# Binder replacements against phosphoribosylglycinamide formyltransferase

The target is phosphoribosylglycinamide formyltransferase from Pseudomonadota.

Target sequence: MRVVCLISGGGSNLQALLDWQSKGLLGDAKIVGVISNNAGVYGLERAKNANISTSVLSHHDYPDRLQFDRKLIELIDYYRPDLVVLAGFMRVLTSEFVSYYANRLINVHPSLLPKHKGLHTHRRAIEAGDTTSGATVHWVTEELDSGNIIRQVEVPIQTDDSEDSLQRRVLEAEHTLYPSVIRDLSLGLISC

Starting binder: MRFRLDGLGEVGAAEAERMADVFASQYEEAHIGDGYEPDEEEERDVELFDAVFRRLEAAEAAR

The two are predicted to dock like this:
Amino acid sequence: MRVVCLISGGGSNLQALLDWQSKGLLGDAKIVGVISNNAGVYGLERAKNANISTSVLSHHDYPDRLQFDRKLIELIDYYRPDLVVLAGFMRVLTSEFVSYYANRLINVHPSLLPKHKGLHTHRRAIEAGDTTSGATVHWVTEELDSGNIIRQVEVPIQTDDSEDSLQRRVLEAEHTLYPSVIRDLSLGLISC
Amino acid sequence: MRFRLDGLGEVGAAEAERMADVFASQYEEAHIGDGYEPDEEEERDVELFDAVFRRLEAAEAAR
């Protein structure tokens, strides 16, 4: 299963995937490309250190989001992926992009979806008085649908958590959850 | 309900929610988790999708 990862920055979820791959723990999955919309970011160095091909496509070179997404599709498809993985990619995805990668595009959201959709997820979980948060891996489709949930992990909320301390704990859980989903997808263990 | 989103055109509520939710996931990972500093366009997108969620919540409360 050929995997392309999209990043904008530090790429800590990307590093988790690379670590599992280096240990032979990604099943039949292979990261074949990493694309960033920003040059000189640490996530590109992580990929290079793992001998993974990298590309940069600057959103500043395109007049609008649709033109950027069309070029991004061309660049992604150069790698011939079976799966496209969002791993800290700060670009808004158009419906054209999402529909083109139907059933091949995954995201991780830092809550137990359908709870706490949108921004400020960790603050909102704390302010709601929740005792449990988590992360959700799901298929990205044109519309958000609970039927697209692939896997979730629960993460405890501690009484003295800040937004930042909860965020870090959830991100650490994502670093196990995301690779485990990609492995199991590659082995045919997850129905599409 | 329809949303007019700068640079994205007009979309339905479910699509707007998907765009905002996926963007929020990536923002939390890249900026908050990994320390990436958003550029000016990306900061406008944060404001845009924060407003999308506020409108969706208000519409839900008005039912």

All structures and binding outcomes here are computer predictions, and none is measured.

## Trial 1: F23W and A30L

Problem: The starting binder is the first reference. How do F23W and A30L, both in its first helix, affect it?

Solution: Computed binding goes down, so the reference stays. Trp23 keeps the phenylalanine's contacts with target Met90 and Val92 and adds Leu119. Leu30, like the alanine, meets target Gly88 and Met90, and also reaches Gly9. Contacts earlier in the helix disappear, suggesting that the added bulk shifts its seating.

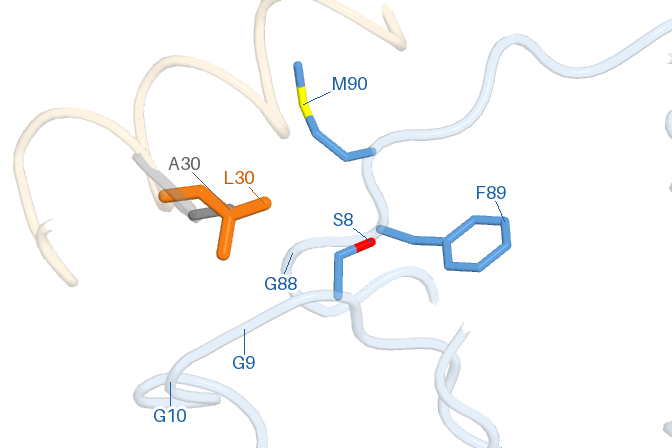
A30L near target Gly9, Gly88 and Met90, with the old side chain gray, the new one orange and target residues blue. Each close-up shows one of several predicted models, with close polar atoms joined by dashes; the text counts only contacts that most of the models share.

## Trial 2: D50L and F53S

Problem: What follows from D50L and F53S in the binder's second helix?

Solution: The pair is predicted to weaken binding greatly and is dropped. Leu50 retains the aspartate's contact with target Leu119 and adds His120. Phe53 lies against target Lys117 and Gly118, whereas Ser53 leaves Lys117 and hydrogen-bonds to the Leu119 backbone. That bond may be a poor exchange for a broad nonpolar surface, although D50L could also be responsible.

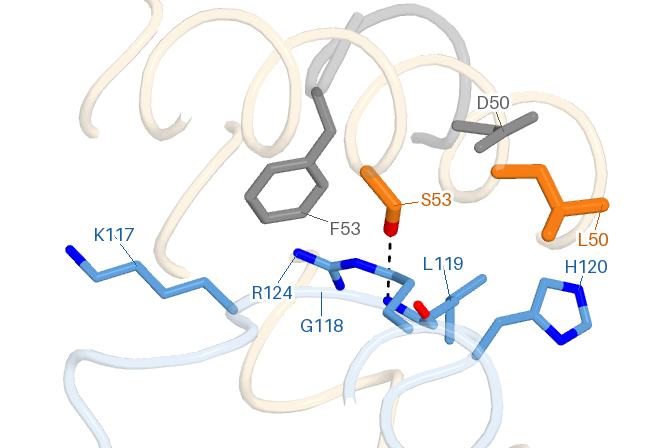
F53S and D50L beside target Lys117, Gly118, Leu119 and His120.

## Trial 3: E29Y and Y36S

Problem: How does the binder fare with E29Y in the first helix and Y36S in the following loop?

Solution: Predicted binding is sharply reduced, and the reference stands. There, Glu29 hydrogen-bonds to target Asn13 and the Gly88 backbone, while Tyr36 bonds to target Asn38 and rests against Ser8, Gly9 and Met90. The variant cannot be placed reliably on the target, so its contacts offer no explanation.

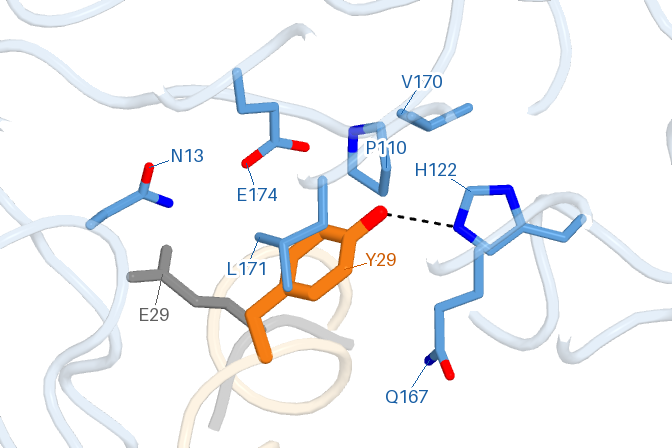
E29Y with target Asn13, Pro110, Leu171 and Glu174.

## Trial 4: E17I and E29Y

Problem: What if E29Y is paired with E17I, also in the first helix?

Solution: Computed binding goes down steeply, and neither replacement is kept. Ile17 still touches target Leu144 but loses the glutamate's salt bridge to Lys117. Tyr29 trades bonds with target Asn13 and Gly88 for bonds with Glu174 and the Val108 backbone. Both Tyr29 variants fare poorly, hinting that the ring is too bulky here, though neither tests it alone.

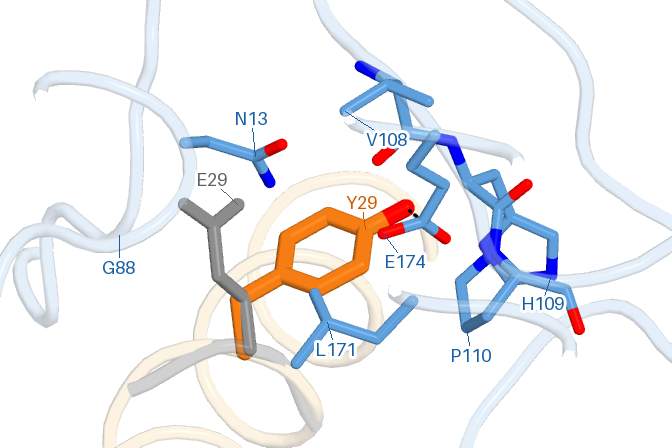
E29Y among target Asn13, Gly88, Val108 and Glu174.

## Trial 5: S25L and D34Y

Problem: What do the first-helix replacements S25L and D34Y do?

Solution: They are predicted to impair binding severely and are set aside. In the reference, Ser25 hydrogen-bonds to target Asn107 and His109, and Asp34 to target Ser12 and the backbone of Gly11 and Ser12. Glycine-rich loops often cradle a carboxylate, which tyrosine lacks, and leucine's side chain cannot hydrogen-bond. Either loss could matter, but the variant's placement is too uncertain to tell.

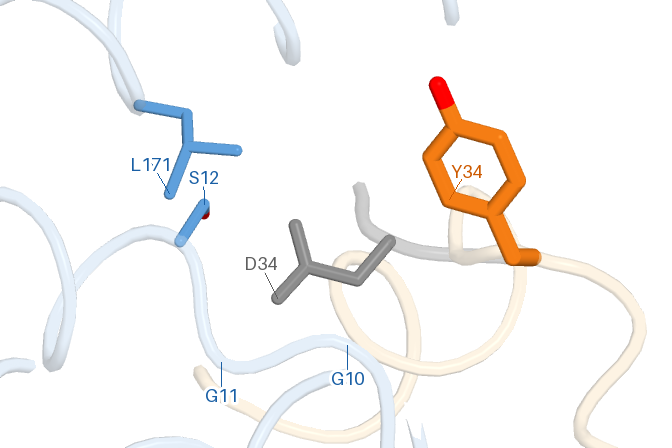
D34Y near target Gly10, Gly11 and Ser12, with the variant laid onto the reference's pose.

## Trial 6: A14S and S25G

Problem: How does the reference respond to A14S and S25G in its first helix?

Solution: Predicted binding is reduced, so both are discarded. Ser14 loses the alanine's contact with target Glu143. Gly25 gives up the serine's bonds to target Asn107 and His109 and only grazes that strand. Glycine also tends to destabilize helices. Taken with S25L, this suggests that position 25 suits a small polar side chain.

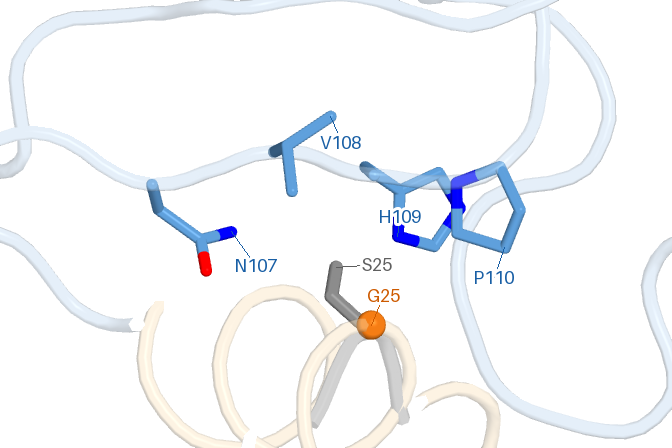
S25G beside target Asn107, Val108, His109 and Pro110.

## Trial 7: A24L and I32V

Problem: What is the effect of A24L and I32V, both in the first helix?

Solution: The pair is predicted to strengthen binding and enters the reference. Both positions keep their target partners: Gly118 and Leu119 for Leu24, and Gln167 for Val32. Binder Phe23 gains contact with target Arg91, and binder Val46 with target Leu119. Leucine plausibly covers the nonpolar patch more fully than alanine, but its contribution cannot be separated from valine's.

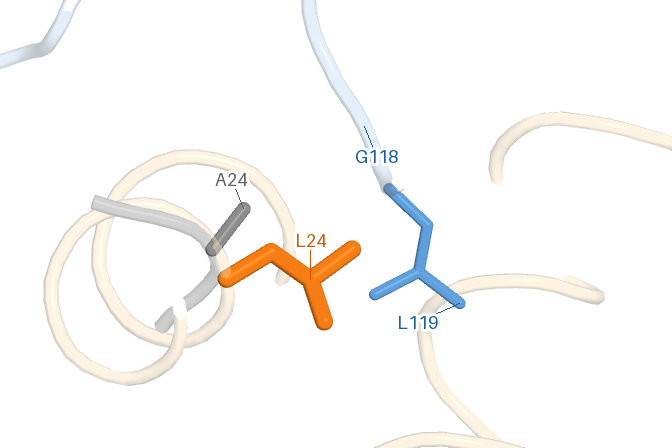
A24L next to target Gly118 and Leu119.

## Trial 8: E42K and F53W

Problem: With Leu24 and Val32 in place, what do E42K and F53W do in the second helix?

Solution: Computed binding goes down, leaving the reference as it is. Lys42 stays against target Met90, but the glutamate's salt bridge with Arg91 is gone. Trp53 keeps the phenylalanine's contacts with target Lys117 and Gly118 and adds a bond to the Lys117 backbone. A positive charge near target Arg91 may be the cost, though the larger ring could contribute.

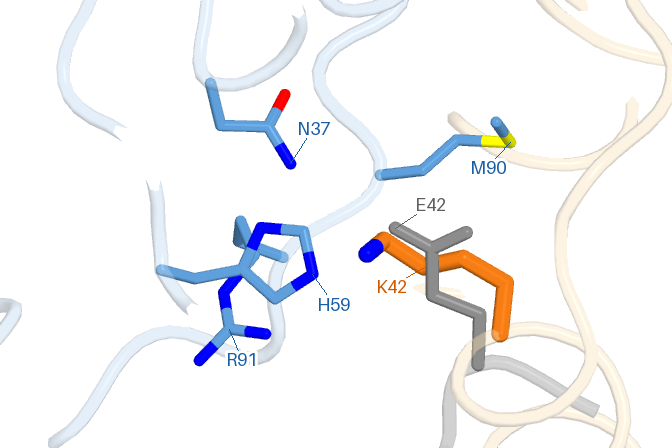
E42K near target His59, Met90 and Arg91.

## Trial 9: V32H and F49W

Problem: What comes of V32H in the first helix together with F49W in the second?

Solution: Predicted binding is essentially unchanged, and neither is adopted. His32 touches target Gln167 as valine does, adding a hydrogen bond through its own backbone. Trp49, like phenylalanine, leans on target Val92. The larger side chains find no new partners, which may explain the lack of benefit.

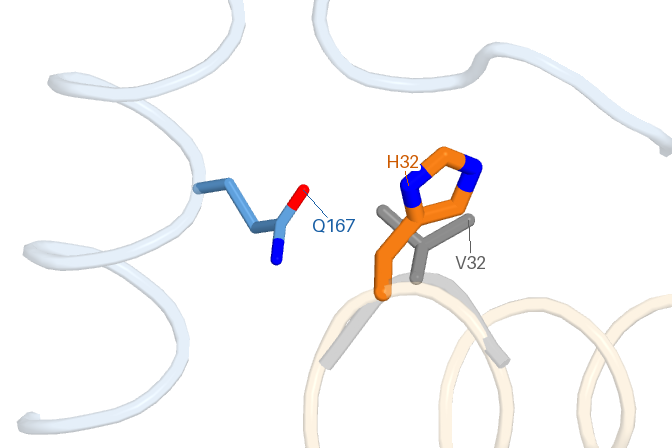
V32H beside target Gln167.

## Trial 10: L8Q and E42I

Problem: How do L8Q in the binder's second strand and E42I in its second helix compare with the reference?

Solution: Together they are predicted to diminish binding and are dropped. Position 8 moves from target Arg65 to Thr94. Ile42 maintains contact with target Met90 but cannot pair with Arg91. As with E42K, this suggests a preference for glutamate, although a second replacement again clouds the cause.

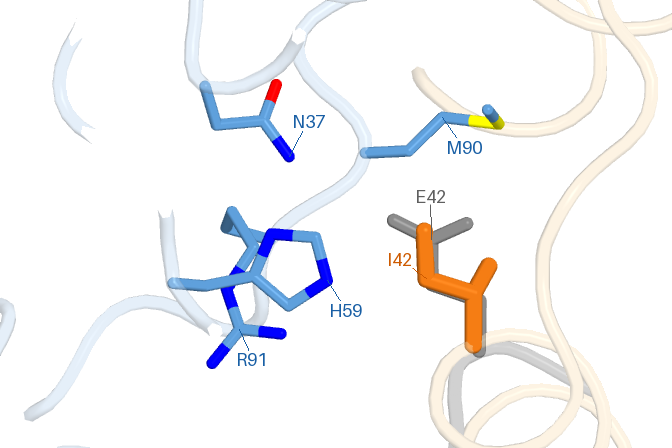
E42I with target Asn37, His59, Met90 and Arg91.

## Trial 11: Q26Y and D45W

Problem: What happens with Q26Y in the first helix and D45W in the second?

Solution: Predicted binding is greatly reduced, so the reference holds. Gln26 hydrogen-bonds to target Asn107 and the backbone of Gly88 and Phe89. Tyr26 reaches target Met90 and Leu93 but makes none of those bonds. Trp45 keeps the aspartate's contact with target Val92 while losing its salt bridge to Arg65. Added nonpolar contact apparently fails to replace these polar pairings.

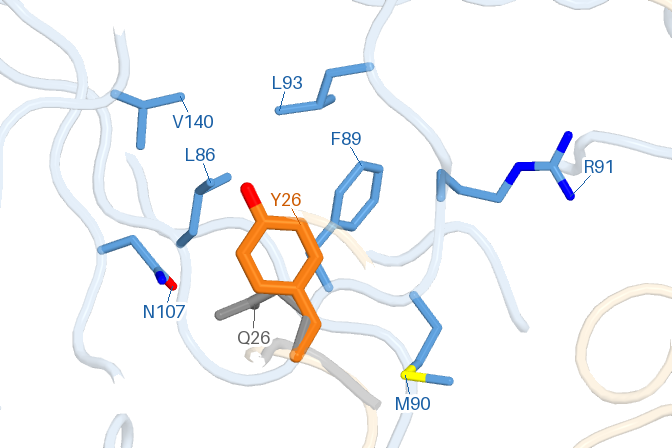
Q26Y among target Leu86, Phe89, Met90, Leu93 and Asn107.

## Trial 12: D21V and F53I

Problem: How does the binder fare with D21V in the first helix and F53I in the second?

Solution: Computed binding goes up, and this variant becomes the reference. Val21 gives up the aspartate's hydrogen bond to target His109, keeps Leu144 and adds Lys117. Ile53 covers target Lys117 and Gly118 as phenylalanine does. Valine may suit the leucine and the lysine's hydrocarbon stem while sparing the cost of burying a charge. Binder Asp50 also gains a salt bridge to target Arg124, so the credit may be shared.

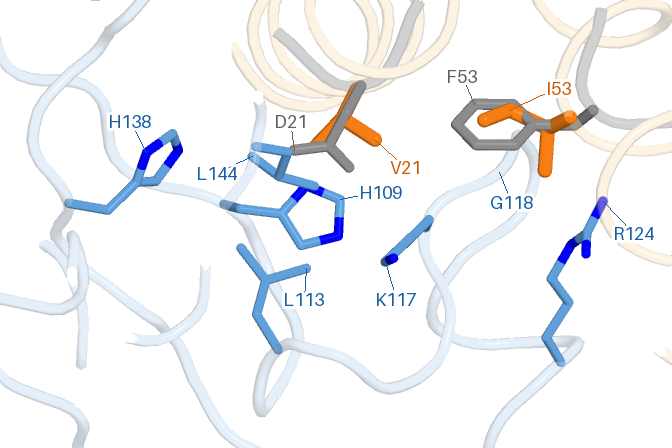
D21V and F53I near target His109, Lys117, Gly118 and Leu144.

## Trial 13: G33N and L48Q

Problem: What do G33N in the first helix and L48Q in the second do to this reference?

Solution: They are predicted to boost binding, and both are carried forward. Gly33 only brushes target Gln167 and Leu171, whereas Asn33 hydrogen-bonds to the former and rests against the latter. Leu48 has no stable target contact, and Gln48 merely skims target Arg65. The contacts point toward Asn33, though no variant isolates it.

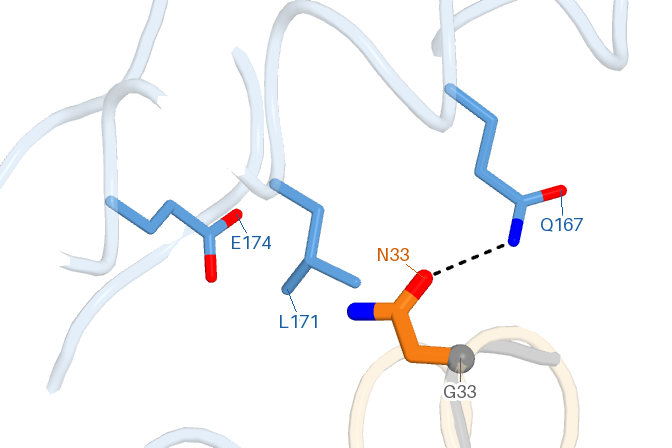
G33N beside target Gln167, Leu171 and Glu174.

## Trial 14: Q26Y and D45K

Problem: What if first-helix Q26Y is combined with second-helix D45K?

Solution: The combination is predicted to weaken binding and is not kept. Tyr26 now lies against target Gly88 and Met90, again without the glutamine's hydrogen bonds. Lys45 still touches target Val92 but cannot form the salt bridge with Arg65. Both Tyr26 variants also remove binder Asp45, so either loss could account for the decline.

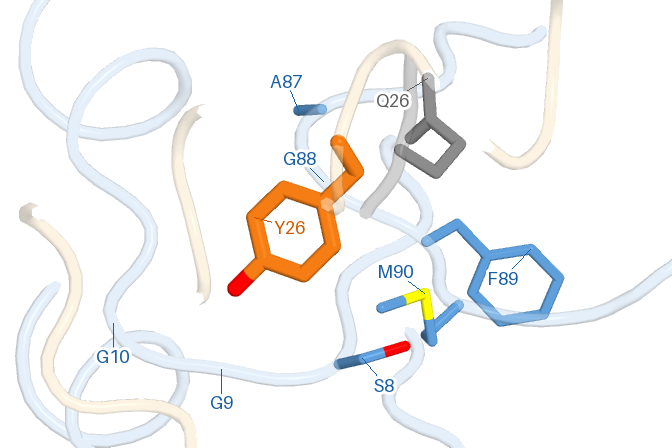
Q26Y near target Gly88, Phe89 and Met90.

## Trial 15: E29Q and N33D

Problem: What results from exchanging acid and amide in the first helix through E29Q and N33D?

Solution: Computed binding stays about level, and the reference remains. Gln29 preserves the glutamate's bonds to target Asn13 and Gly88, adding others to Asn107 and the Val108 backbone. Asp33 retains the asparagine's contacts with target Gln167 and Leu171 but brings a negative charge near Glu174. These effects may cancel, or each may be small.

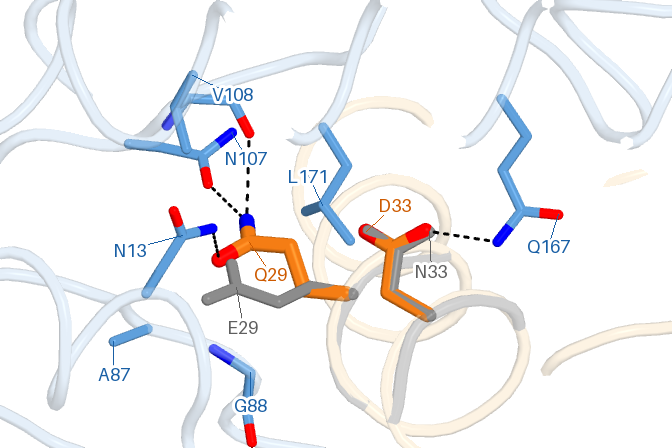
E29Q and N33D with target Asn13, Gly88, Asn107, Gln167 and Leu171.

## Trial 16: E29A and D39R

Problem: How do E29A in the first helix and D39R in the loop after it affect the binder?

Solution: Predicted binding is about the same, so neither is retained. Ala29 loses the glutamate's hydrogen bonds and scarcely reaches target Gly88. Asp39 only grazes target His59 and His60, while Arg39 contacts His60 and bonds to Asn38. Binder Glu42 also loses its salt bridge to target Arg91. Unless Arg39 compensates, that bridge and the Glu29 bonds seem dispensable.

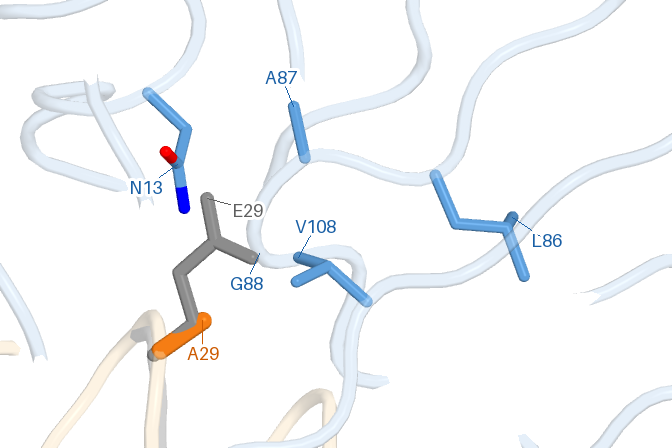
E29A near target Asn13, Ala87 and Gly88.

## Trial 17: R18M and Q26N

Problem: What is the outcome of R18M and Q26N, both in the first helix?

Solution: Computed binding hardly moves, and the reference stays. Met18 loses the arginine's bonds to the backbone of target Leu93, Thr141 and Glu142, but adds contact with His138 and Val140, which may compensate. Asn26 keeps the glutamine's bonds to target Gly88, Phe89 and Asn107. Set against the tyrosine variants, this suggests that the amide matters more than its exact reach.

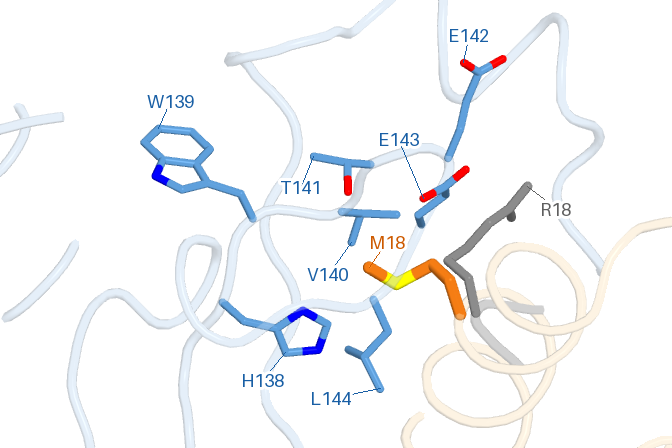
R18M beside target His138, Val140, Thr141, Glu143 and Leu144.

## Trial 18: D6S and Y27F

Problem: What follows from D6S in a binder loop and Y27F in the first helix?

Solution: Predicted binding is practically unchanged, and neither is taken up. Position 6 bonds to target Arg65 through its own backbone, which serine does too. Phe27 keeps the tyrosine's contacts with target Met90 and Leu119, so the hydroxyl appears unnecessary.

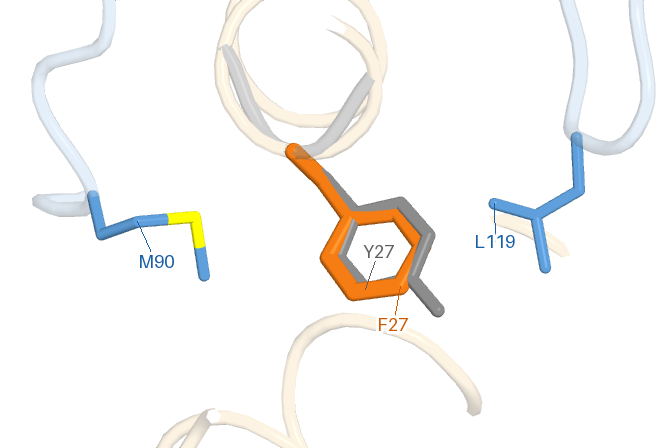
Y27F with target Met90 and Leu119.

## What the predictions favor

The best design overall is the reference from trial 13, carrying D21V, A24L, I32V, G33N, L48Q and F53I. Its predicted binding is greatly improved over the start.

Final binder: MRFRLDGLGEVGAAEAERMAVVFLSQYEEAHVNDGYEPDEEEERDVEQFDAVIRRLEAAEAAR

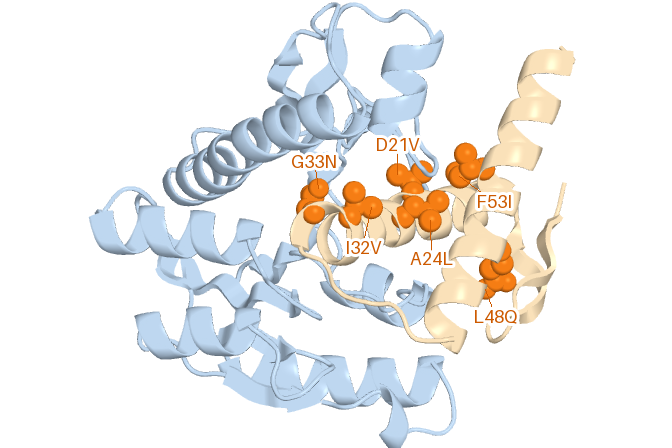
The whole final complex, with the target pale blue, the binder pale orange and side chains that differ from the start shown as orange spheres.

Because the replacements come in pairs, preferences at single positions are inferences. The binder's first helix carries most of the modelled interface, and at its center the predictions favor compact hydrogen-bonding groups: serine at 25 facing target Asn107 and His109, and an amide at 26 facing the target's Gly88 and Phe89 backbone. Further along, they favor Asn33 beside target Gln167, with Asp34 and Tyr36 retained at the target's glycine-rich loop.

Around target Lys117, Gly118, Leu119 and Leu144, the predictions favor aliphatic side chains, namely binder Val21, Leu24 and Ile53. Binder rings at 23, 27 and 49 cover target Met90 and Val92, and acids at binder positions 42 and 45 complement target Arg91 and Arg65. Binder positions 6, 18, 32 and 39 appear more tolerant, and 29 accepts glutamine or alanine in the pairs tried.

The predictions argue against tyrosine at binder position 26 or 29, leucine or glycine at 25, and removing the acids at 34, 42 or 45. They also disfavor enlarging 23 and 30 together and combining Leu50 with Ser53.